Biochemist: What surface does the binder cover on this DUF3846 domain-containing protein from Eubacteriales?
The target sequence: MTRCILIEPHKDAQIIFLEDTTYKTILSIIKGMIGRTPVAGMPNFYILADDEFLYKEGLEFNRRLDNYLFYGTLLVVNEDPDDPEAEGYISLTDEQVEWTMQNLGKAPDPSETPTEQEKMDYLKGAVSFYSF
The starting binder: SEELRKKVIVLMAAILNFQPAVAEIPEHGENAEIVREEAKERLERLKKDYEEVDKLVKESDEEDAKKAMKELKKILKELEKKL

Predicted starting complex, target first:
């Protein structure tokens, strides 16, 4: 059993225990090509999400973190520092769980949903190298 | 037009975000084929969207958009070769 944190849109973060963290299992949760977002100062700690979340229709806004916008279901995981090429994750530490609950724990108020302009500004930042 | 610029920005962000995803596909392992098949489906959706936006850009006088589409076409071709 591997301790992870599941964050669904409009719901508070939930501690869950997965029987395995294989790609197939995580895919069944994220339901899309999986992207990993690291958190500064938190080694081996990743927020997993649908990598097409800003492009794909139908994904609901979920959380903000610093300057990141997250849409759709999120899964918070810990990578084994001794085997980063392994096909699985290890349990979140107590520190990682505490951090997640403090920073991503509560579902945001519906008024915090990004506007179309905020979403466009976020995308423009992602392509700034092209002077467009 | 502002609407056309939005379409190009969305497409560009989607294609640029796909590049590292393809680079990280495992060469071997139980899940390599599953991940690769998902990536091929993602590529086909992007190619379709590319053609739709490209039609609009070619009908416009916006040279910066035309330049962006040429770069995006090169990137899509490279991604297709990797898959």

Structural biologist: A largely hydrophobic one with an acidic patch. The binder's first helix lies against target Met120, Leu123, Val127, Tyr130 and Tyr55. Its second covers Tyr23, Leu27, Met33 and the acidic pair Asp51 and Glu52, while its third reaches Phe132. All the structures and binding effects we discuss are computed rather than measured.

Biochemist: Does D49Y+I75T disrupt the binder's association with the target?

Structural biologist: No, predicted association is essentially unaffected. Binder Asp49, in the second helix, has no stable contact, whereas tyrosine reaches target Tyr55. In the third helix, threonine gives up Ile75's marginal touch on target Tyr130. Binder Arg42 also loses its salt bridge to target Glu52, and binder Asn31 its packing on target Tyr23, so gains and losses may cancel. The starting design remains the running best.

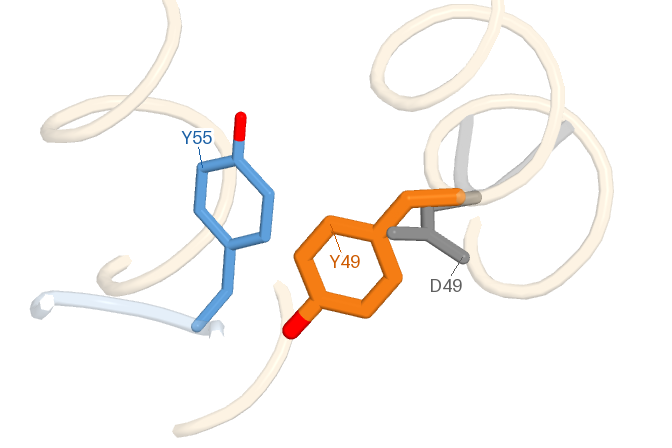
D49Y is shown beside target Tyr55, with the old side chain gray, the new one orange and target residues blue. The close-ups each come from a single predicted structure, whose polar contacts are dashed; the text goes by what most predictions agree on, which may be fewer bonds.

Biochemist: Is N17M+A39V likely to gain or lose affinity?

Structural biologist: It is predicted to lose affinity, and the complex cannot be placed reliably. Binder Asn17, in the first helix, hydrogen-bonds to target Asp51, including its backbone, which methionine's side chain cannot reproduce. Valine also adds bulk where second-helix Ala39 grazes target Met33. Either could be responsible, and neither is kept.

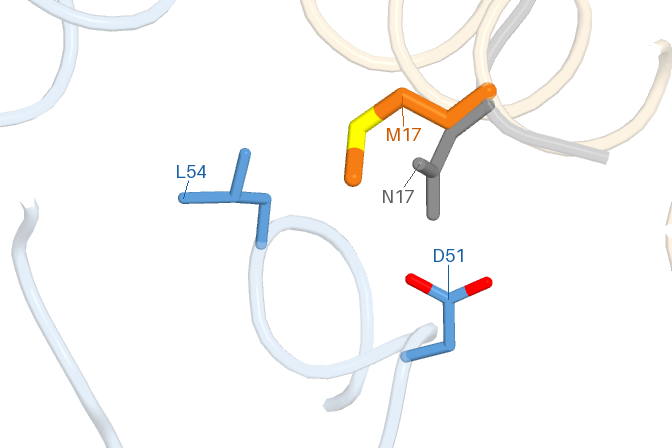
N17M is shown with target Asp51 and Leu54.

Biochemist: Would you label I34V+R42S a gain, a loss or neutral for binding?

Structural biologist: A predicted loss, with no dependable model of the complex. Both substitutions shorten second-helix side chains. Ile34 rests on target Tyr23 and Lys24, while Arg42 lies against target Met33 and forms salt bridges with Asp51 and Glu52. Serine has neither that reach nor that charge, a plausible cost, though valine may contribute.

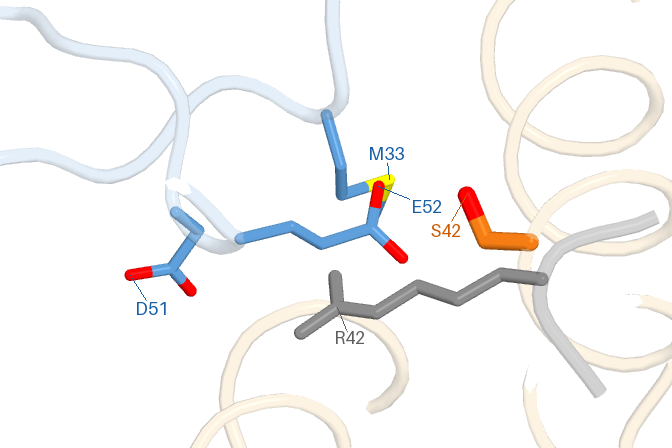
R42S is shown with target Met33, Asp51 and Glu52.

Biochemist: Does binding survive V10Y+L46M intact?

Structural biologist: Yes, predicted binding holds about level. First-helix Val10 only brushes the target, whereas tyrosine lies against target Lys119, Met120 and Leu123 and hydrogen-bonds to Glu116. Position 46, in the second helix, makes no lasting contact with either side chain. The added contacts bring no evident benefit, so the running best stands.

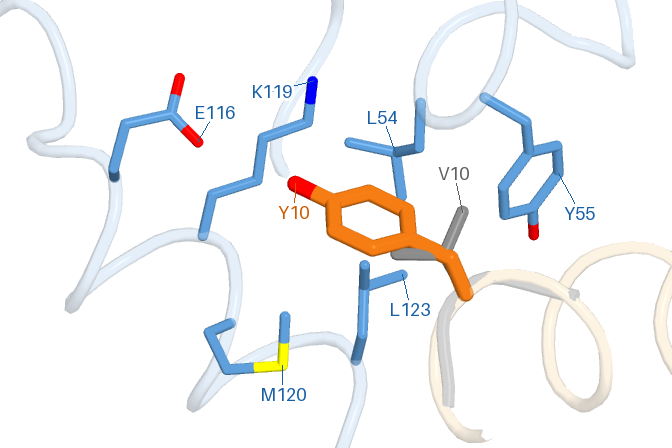
V10Y is shown with target Leu54, Tyr55, Glu116, Lys119, Met120 and Leu123.

Biochemist: Does V8E+A65Y disrupt association?

Structural biologist: No, it is about the same in the prediction. Val8 in the first helix and Ala65 in the third both touch target Phe132, and neither replacement does. Binder Arg5, Ile9 and Asp64 lose that ring too. Phe132 ends the target sequence shown, so it may be mobile and contribute little. The variant is not adopted.

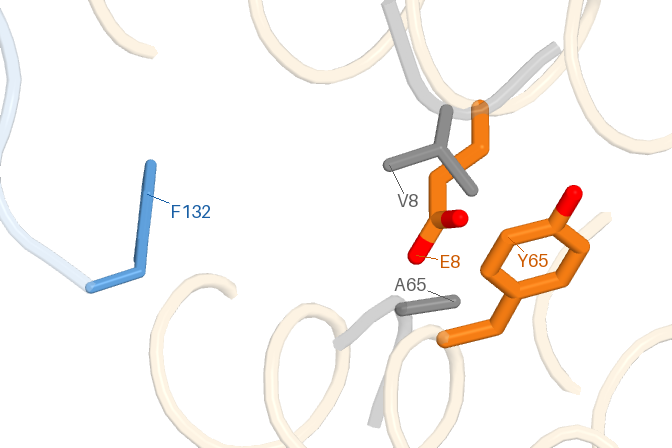
V8E and A65Y are shown with target Phe132.

Biochemist: How do you assess the affinity of K6R+N31L?

Structural biologist: It is expected to fall, and the binder's placement becomes uncertain. First-helix Lys6 leans on target Met120, and arginine keeps the charge with a bulkier tip. Second-helix Asn31 sits against target Tyr23 and hydrogen-bonds to Glu87. Leucine cannot supply that bond, which may matter, but the two effects cannot be separated.

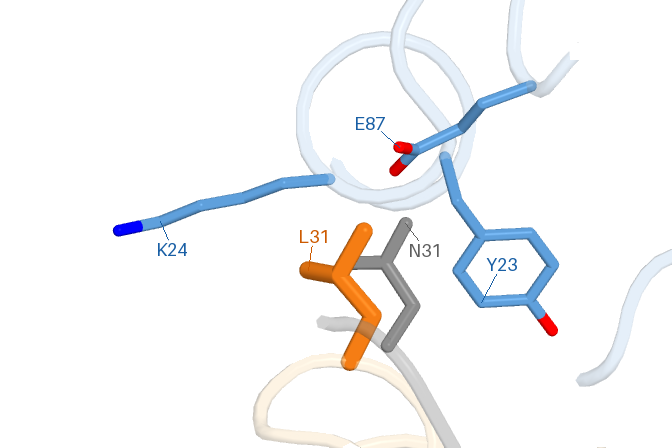
N31L is shown with target Tyr23, Lys24 and Glu87.

Biochemist: Gain, loss or neutral for A13V+F18L?

Structural biologist: A predicted gain, making this the running best. In the first helix, Ala13 scarcely reaches target Leu123 and Val127, while valine settles against Leu123, plausibly filling hydrophobic space. Leu18 gives up Phe18's contact with target Met33. Elsewhere, binder Asn31 now packs against target Glu87, and binder Asn17 loses its bond to the backbone of target Asp51. Valine is the tempting explanation, but it is never tested alone.

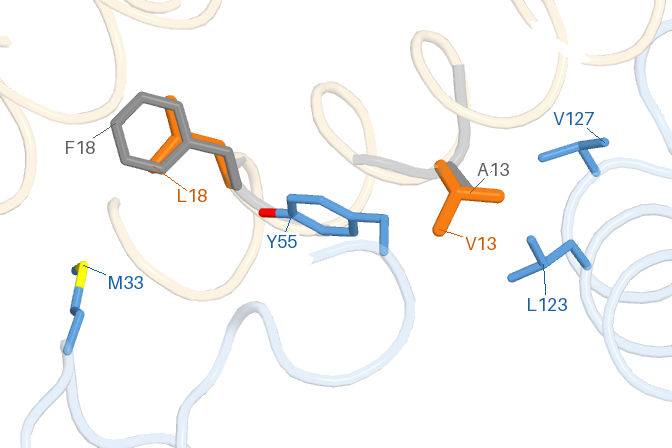
A13V and F18L are shown with target Met33, Tyr55, Leu123 and Val127.

Biochemist: On that background, does binding come through N31F+A65L intact?

Structural biologist: No, it weakens in the prediction. Phenylalanine retains Asn31's contact with target Tyr23 but loses both the packing and the hydrogen bond with Glu87. Leu65 touches target Phe132 just as alanine does. Binder Arg5 also parts from Phe132, and binder Arg42 loses a hydrogen bond to target Tyr55. Both hydrophobic replacements of Asn31 accompany losses, suggesting that a small polar residue suits this spot.

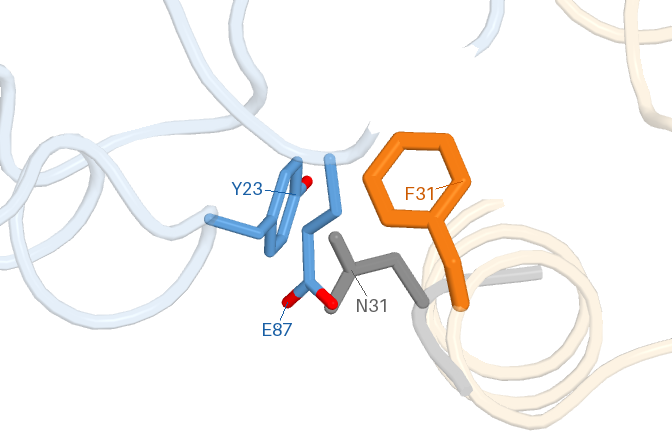
N31F is shown with target Tyr23 and Glu87.

Biochemist: Is association disrupted by R5F+R42P?

Structural biologist: Yes, severely according to the prediction, which finds no reliable arrangement. First-helix Arg5 rests on target Phe132, a contact phenylalanine could in principle make. Proline, however, removes Arg42's salt bridges to target Asp51 and Glu52 and its hydrogen bond to Tyr55, and may kink the second helix. That makes it the likelier cause.

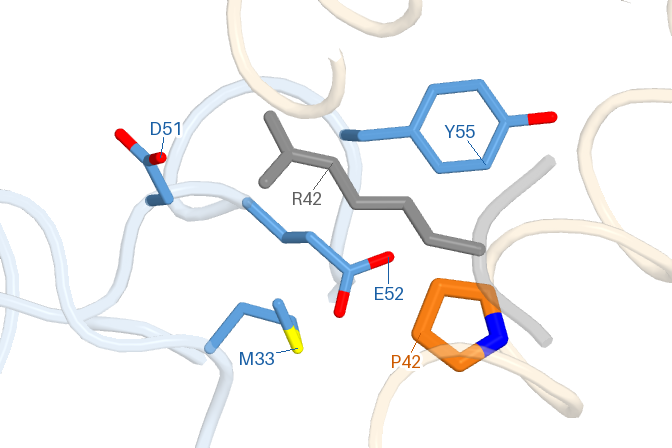
R42P is shown with target Met33, Asp51, Glu52 and Tyr55.

Biochemist: Should K6N+A14Q gain or lose affinity?

Structural biologist: It is predicted to lose a great deal, leaving no trustworthy bound structure. Asparagine lacks the long aliphatic stem that Lys6 can lay on target Met120. Ala14, also in the first helix, sits against target Tyr55, where glutamine may be too large. Both explanations are inferences from the running best.

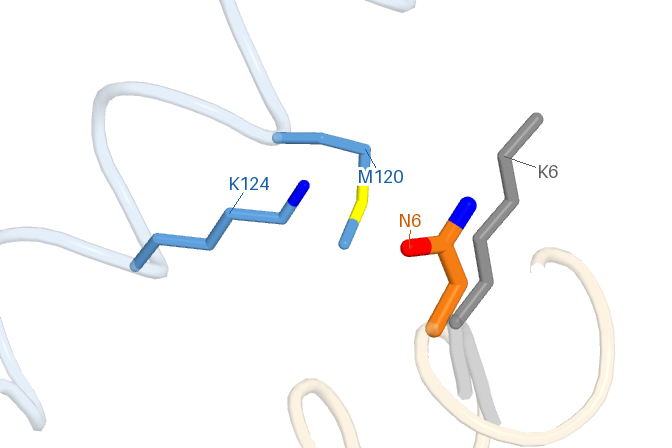
K6N is shown with target Met120 and Lys124.

Biochemist: Which label fits N17D+E38A?

Structural biologist: A large predicted loss, with the binding geometry unresolved. Binder Asn17 now only skims target Asp51 and Tyr55, but aspartate would put a negative charge near that acidic residue. Second-helix Glu38 rests on target Tyr23 and hydrogen-bonds to it, and alanine is probably too short to cover the ring. Repulsion and lost packing could both contribute.

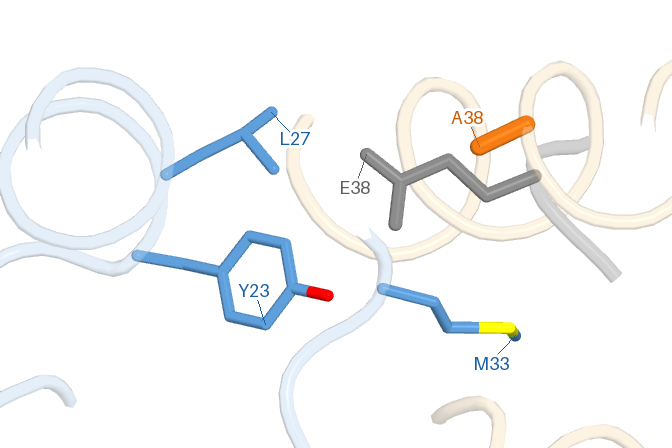
E38A is shown with target Tyr23, Leu27 and Met33.

Biochemist: Does binding survive R42K+R45K?

Structural biologist: No, predicted binding is much weaker, and no convincing complex emerges. Binder Arg42 pairs with target Asp51 and Glu52, and Arg45, a helical turn away, with Glu52. Lysine preserves both charges, so charge alone seems insufficient. Arginine's broad guanidinium group can offer several hydrogen bonds at once, which may matter at one or both positions.

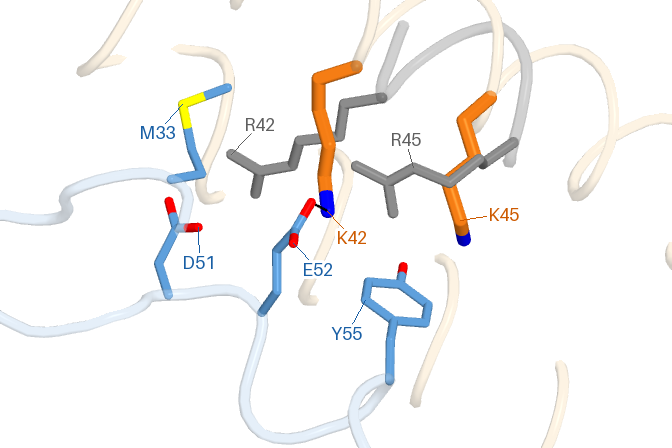
R42K and R45K are shown with target Met33, Asp51, Glu52 and Tyr55.

Biochemist: Does A14T+D49Y disrupt association?

Structural biologist: Yes, the predicted disruption is large, and the binder has no well-defined position. Threonine puts a branched, polar side chain where Ala14 meets target Tyr55. Asp49 makes no stable contact, and D49Y appears earlier in a neutral variant, so suspicion falls on threonine. Still, Tyr49 reaches Tyr55 in that variant, so the two replacements might crowd the same ring.

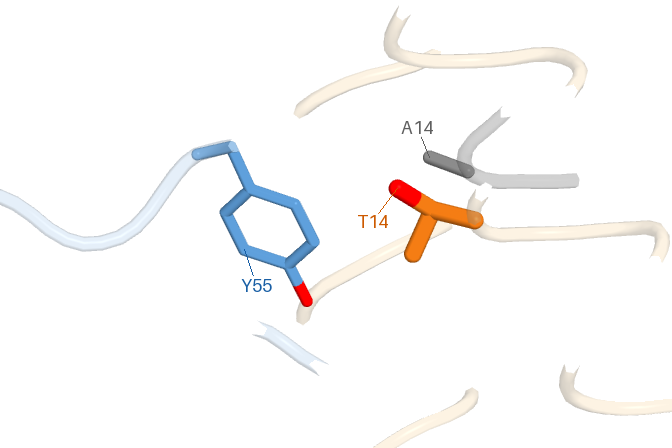
A14T is shown with target Tyr55.

Biochemist: Is H28N+E38L likely to gain or lose affinity?

Structural biologist: It is predicted to gain substantially, and becomes the running best, retaining A13V+F18L. Binder position 28 lies in a loop and has no persistent target contact before or after. Leucine trades Glu38's hydrogen bond to target Tyr23 for packing across Tyr23, Leu27 and Met33, while binder Arg42 leaves Met33. That hydrophobic patch plausibly prefers leucine to a partly buried carboxylate, although an indirect contribution from Asn28 cannot be excluded.

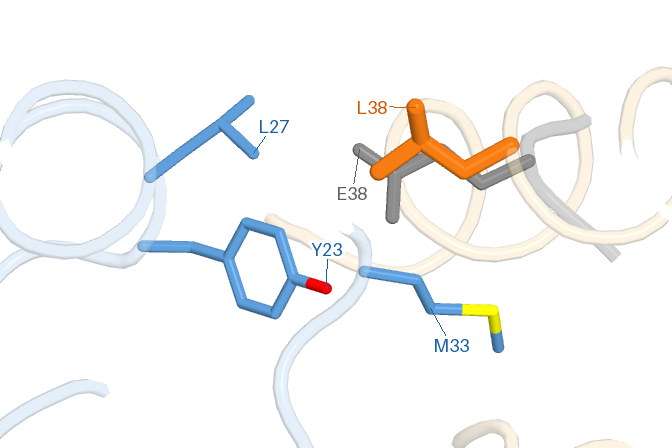
E38L is shown with target Tyr23, Leu27 and Met33.

Biochemist: Against that design, is L16I+R42K a gain, a loss or neutral?

Structural biologist: A large predicted loss. First-helix position 16 touches target Tyr130 as either leucine or isoleucine. Lys42 keeps the salt bridge to target Asp51 but merely rests against Glu52, whereas arginine bridges both. Binder Val10 and Val13 pick up target Tyr55, and binder Ala39 loses target Met33. The missing salt bridge may matter, but so may isoleucine's branching near the backbone, which suits helices less well.

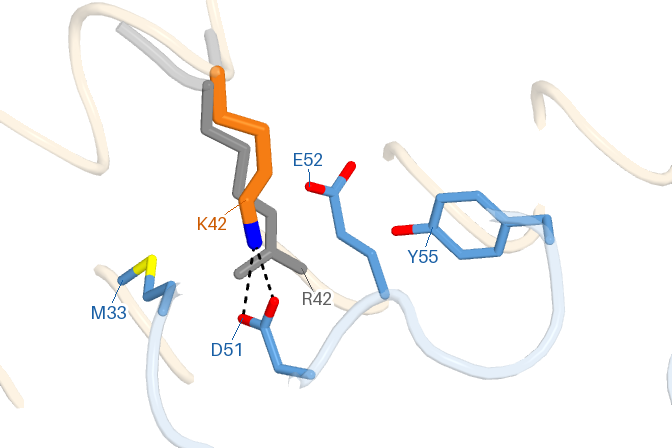
R42K is shown with target Met33, Asp51, Glu52 and Tyr55.

Biochemist: Does binding stay intact with L16I+L38A?

Structural biologist: No, it weakens sharply in the prediction. Ile16 again keeps target Tyr130, but alanine loses Leu38's hold on target Tyr23, Leu27 and Met33. Binder Ala21 and Arg42 now touch Met33 in place of Ala39, and binder Val13 reaches target Tyr55, evidently without compensating. An uncovered hydrophobic patch fits the result, though L16I is shared with the previous variant and could hurt both.

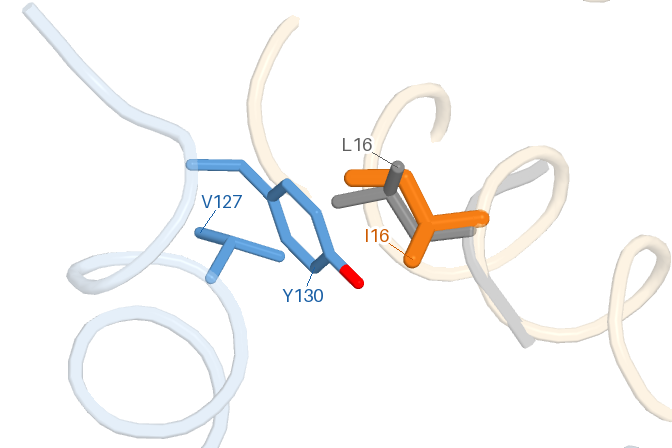
L16I is shown with target Val127 and Tyr130.

Biochemist: Which design is best overall?

Structural biologist: The one carrying A13V+F18L+H28N+E38L. Its predicted binding is far better than that of the start, and its interface is modelled with confidence.
Its sequence: SEELRKKVIVLMVAILNLQPAVAEIPENGENAEIVRELAKERLERLKKDYEEVDKLVKESDEEDAKKAMKELKKILKELEKKL

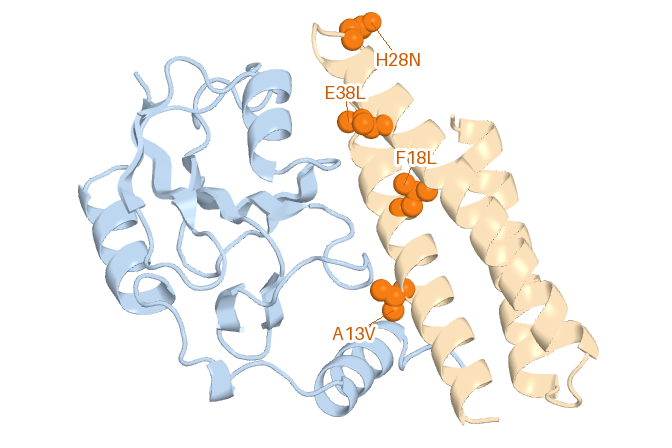
The final complex is shown with the target pale blue, the binder pale orange and side chains that differ from the start as orange spheres.

Biochemist: What does this target want from a binder?

Structural biologist: The predictions favor hydrophobic coverage beside well-placed positive charge, with the caveat that every substitution comes paired. On the second helix, they favor leucine at 38 over target Tyr23, Leu27 and Met33, supported by binder Ile34, Val35 and Ala39. They favor arginines at 42 and 45 facing target Asp51 and Glu52, and a small polar asparagine at 31.

On the first helix, binder Ile9, Met12, Val13 and Leu16 provide nonpolar cover from target Met120 to Tyr130, with Lys6 on Met120 and a small alanine at 14 against Tyr55. Contacts with target Phe132 look dispensable, and a larger side chain at binder position 10 shows no clear advantage.

The predictions argue against alanine at 38, replacing Arg42 even with lysine, enlarging Ala14, hydrophobic residues at 31, and methionine or aspartate at 17. Shortening Lys6 and putting isoleucine at 16 also call for caution.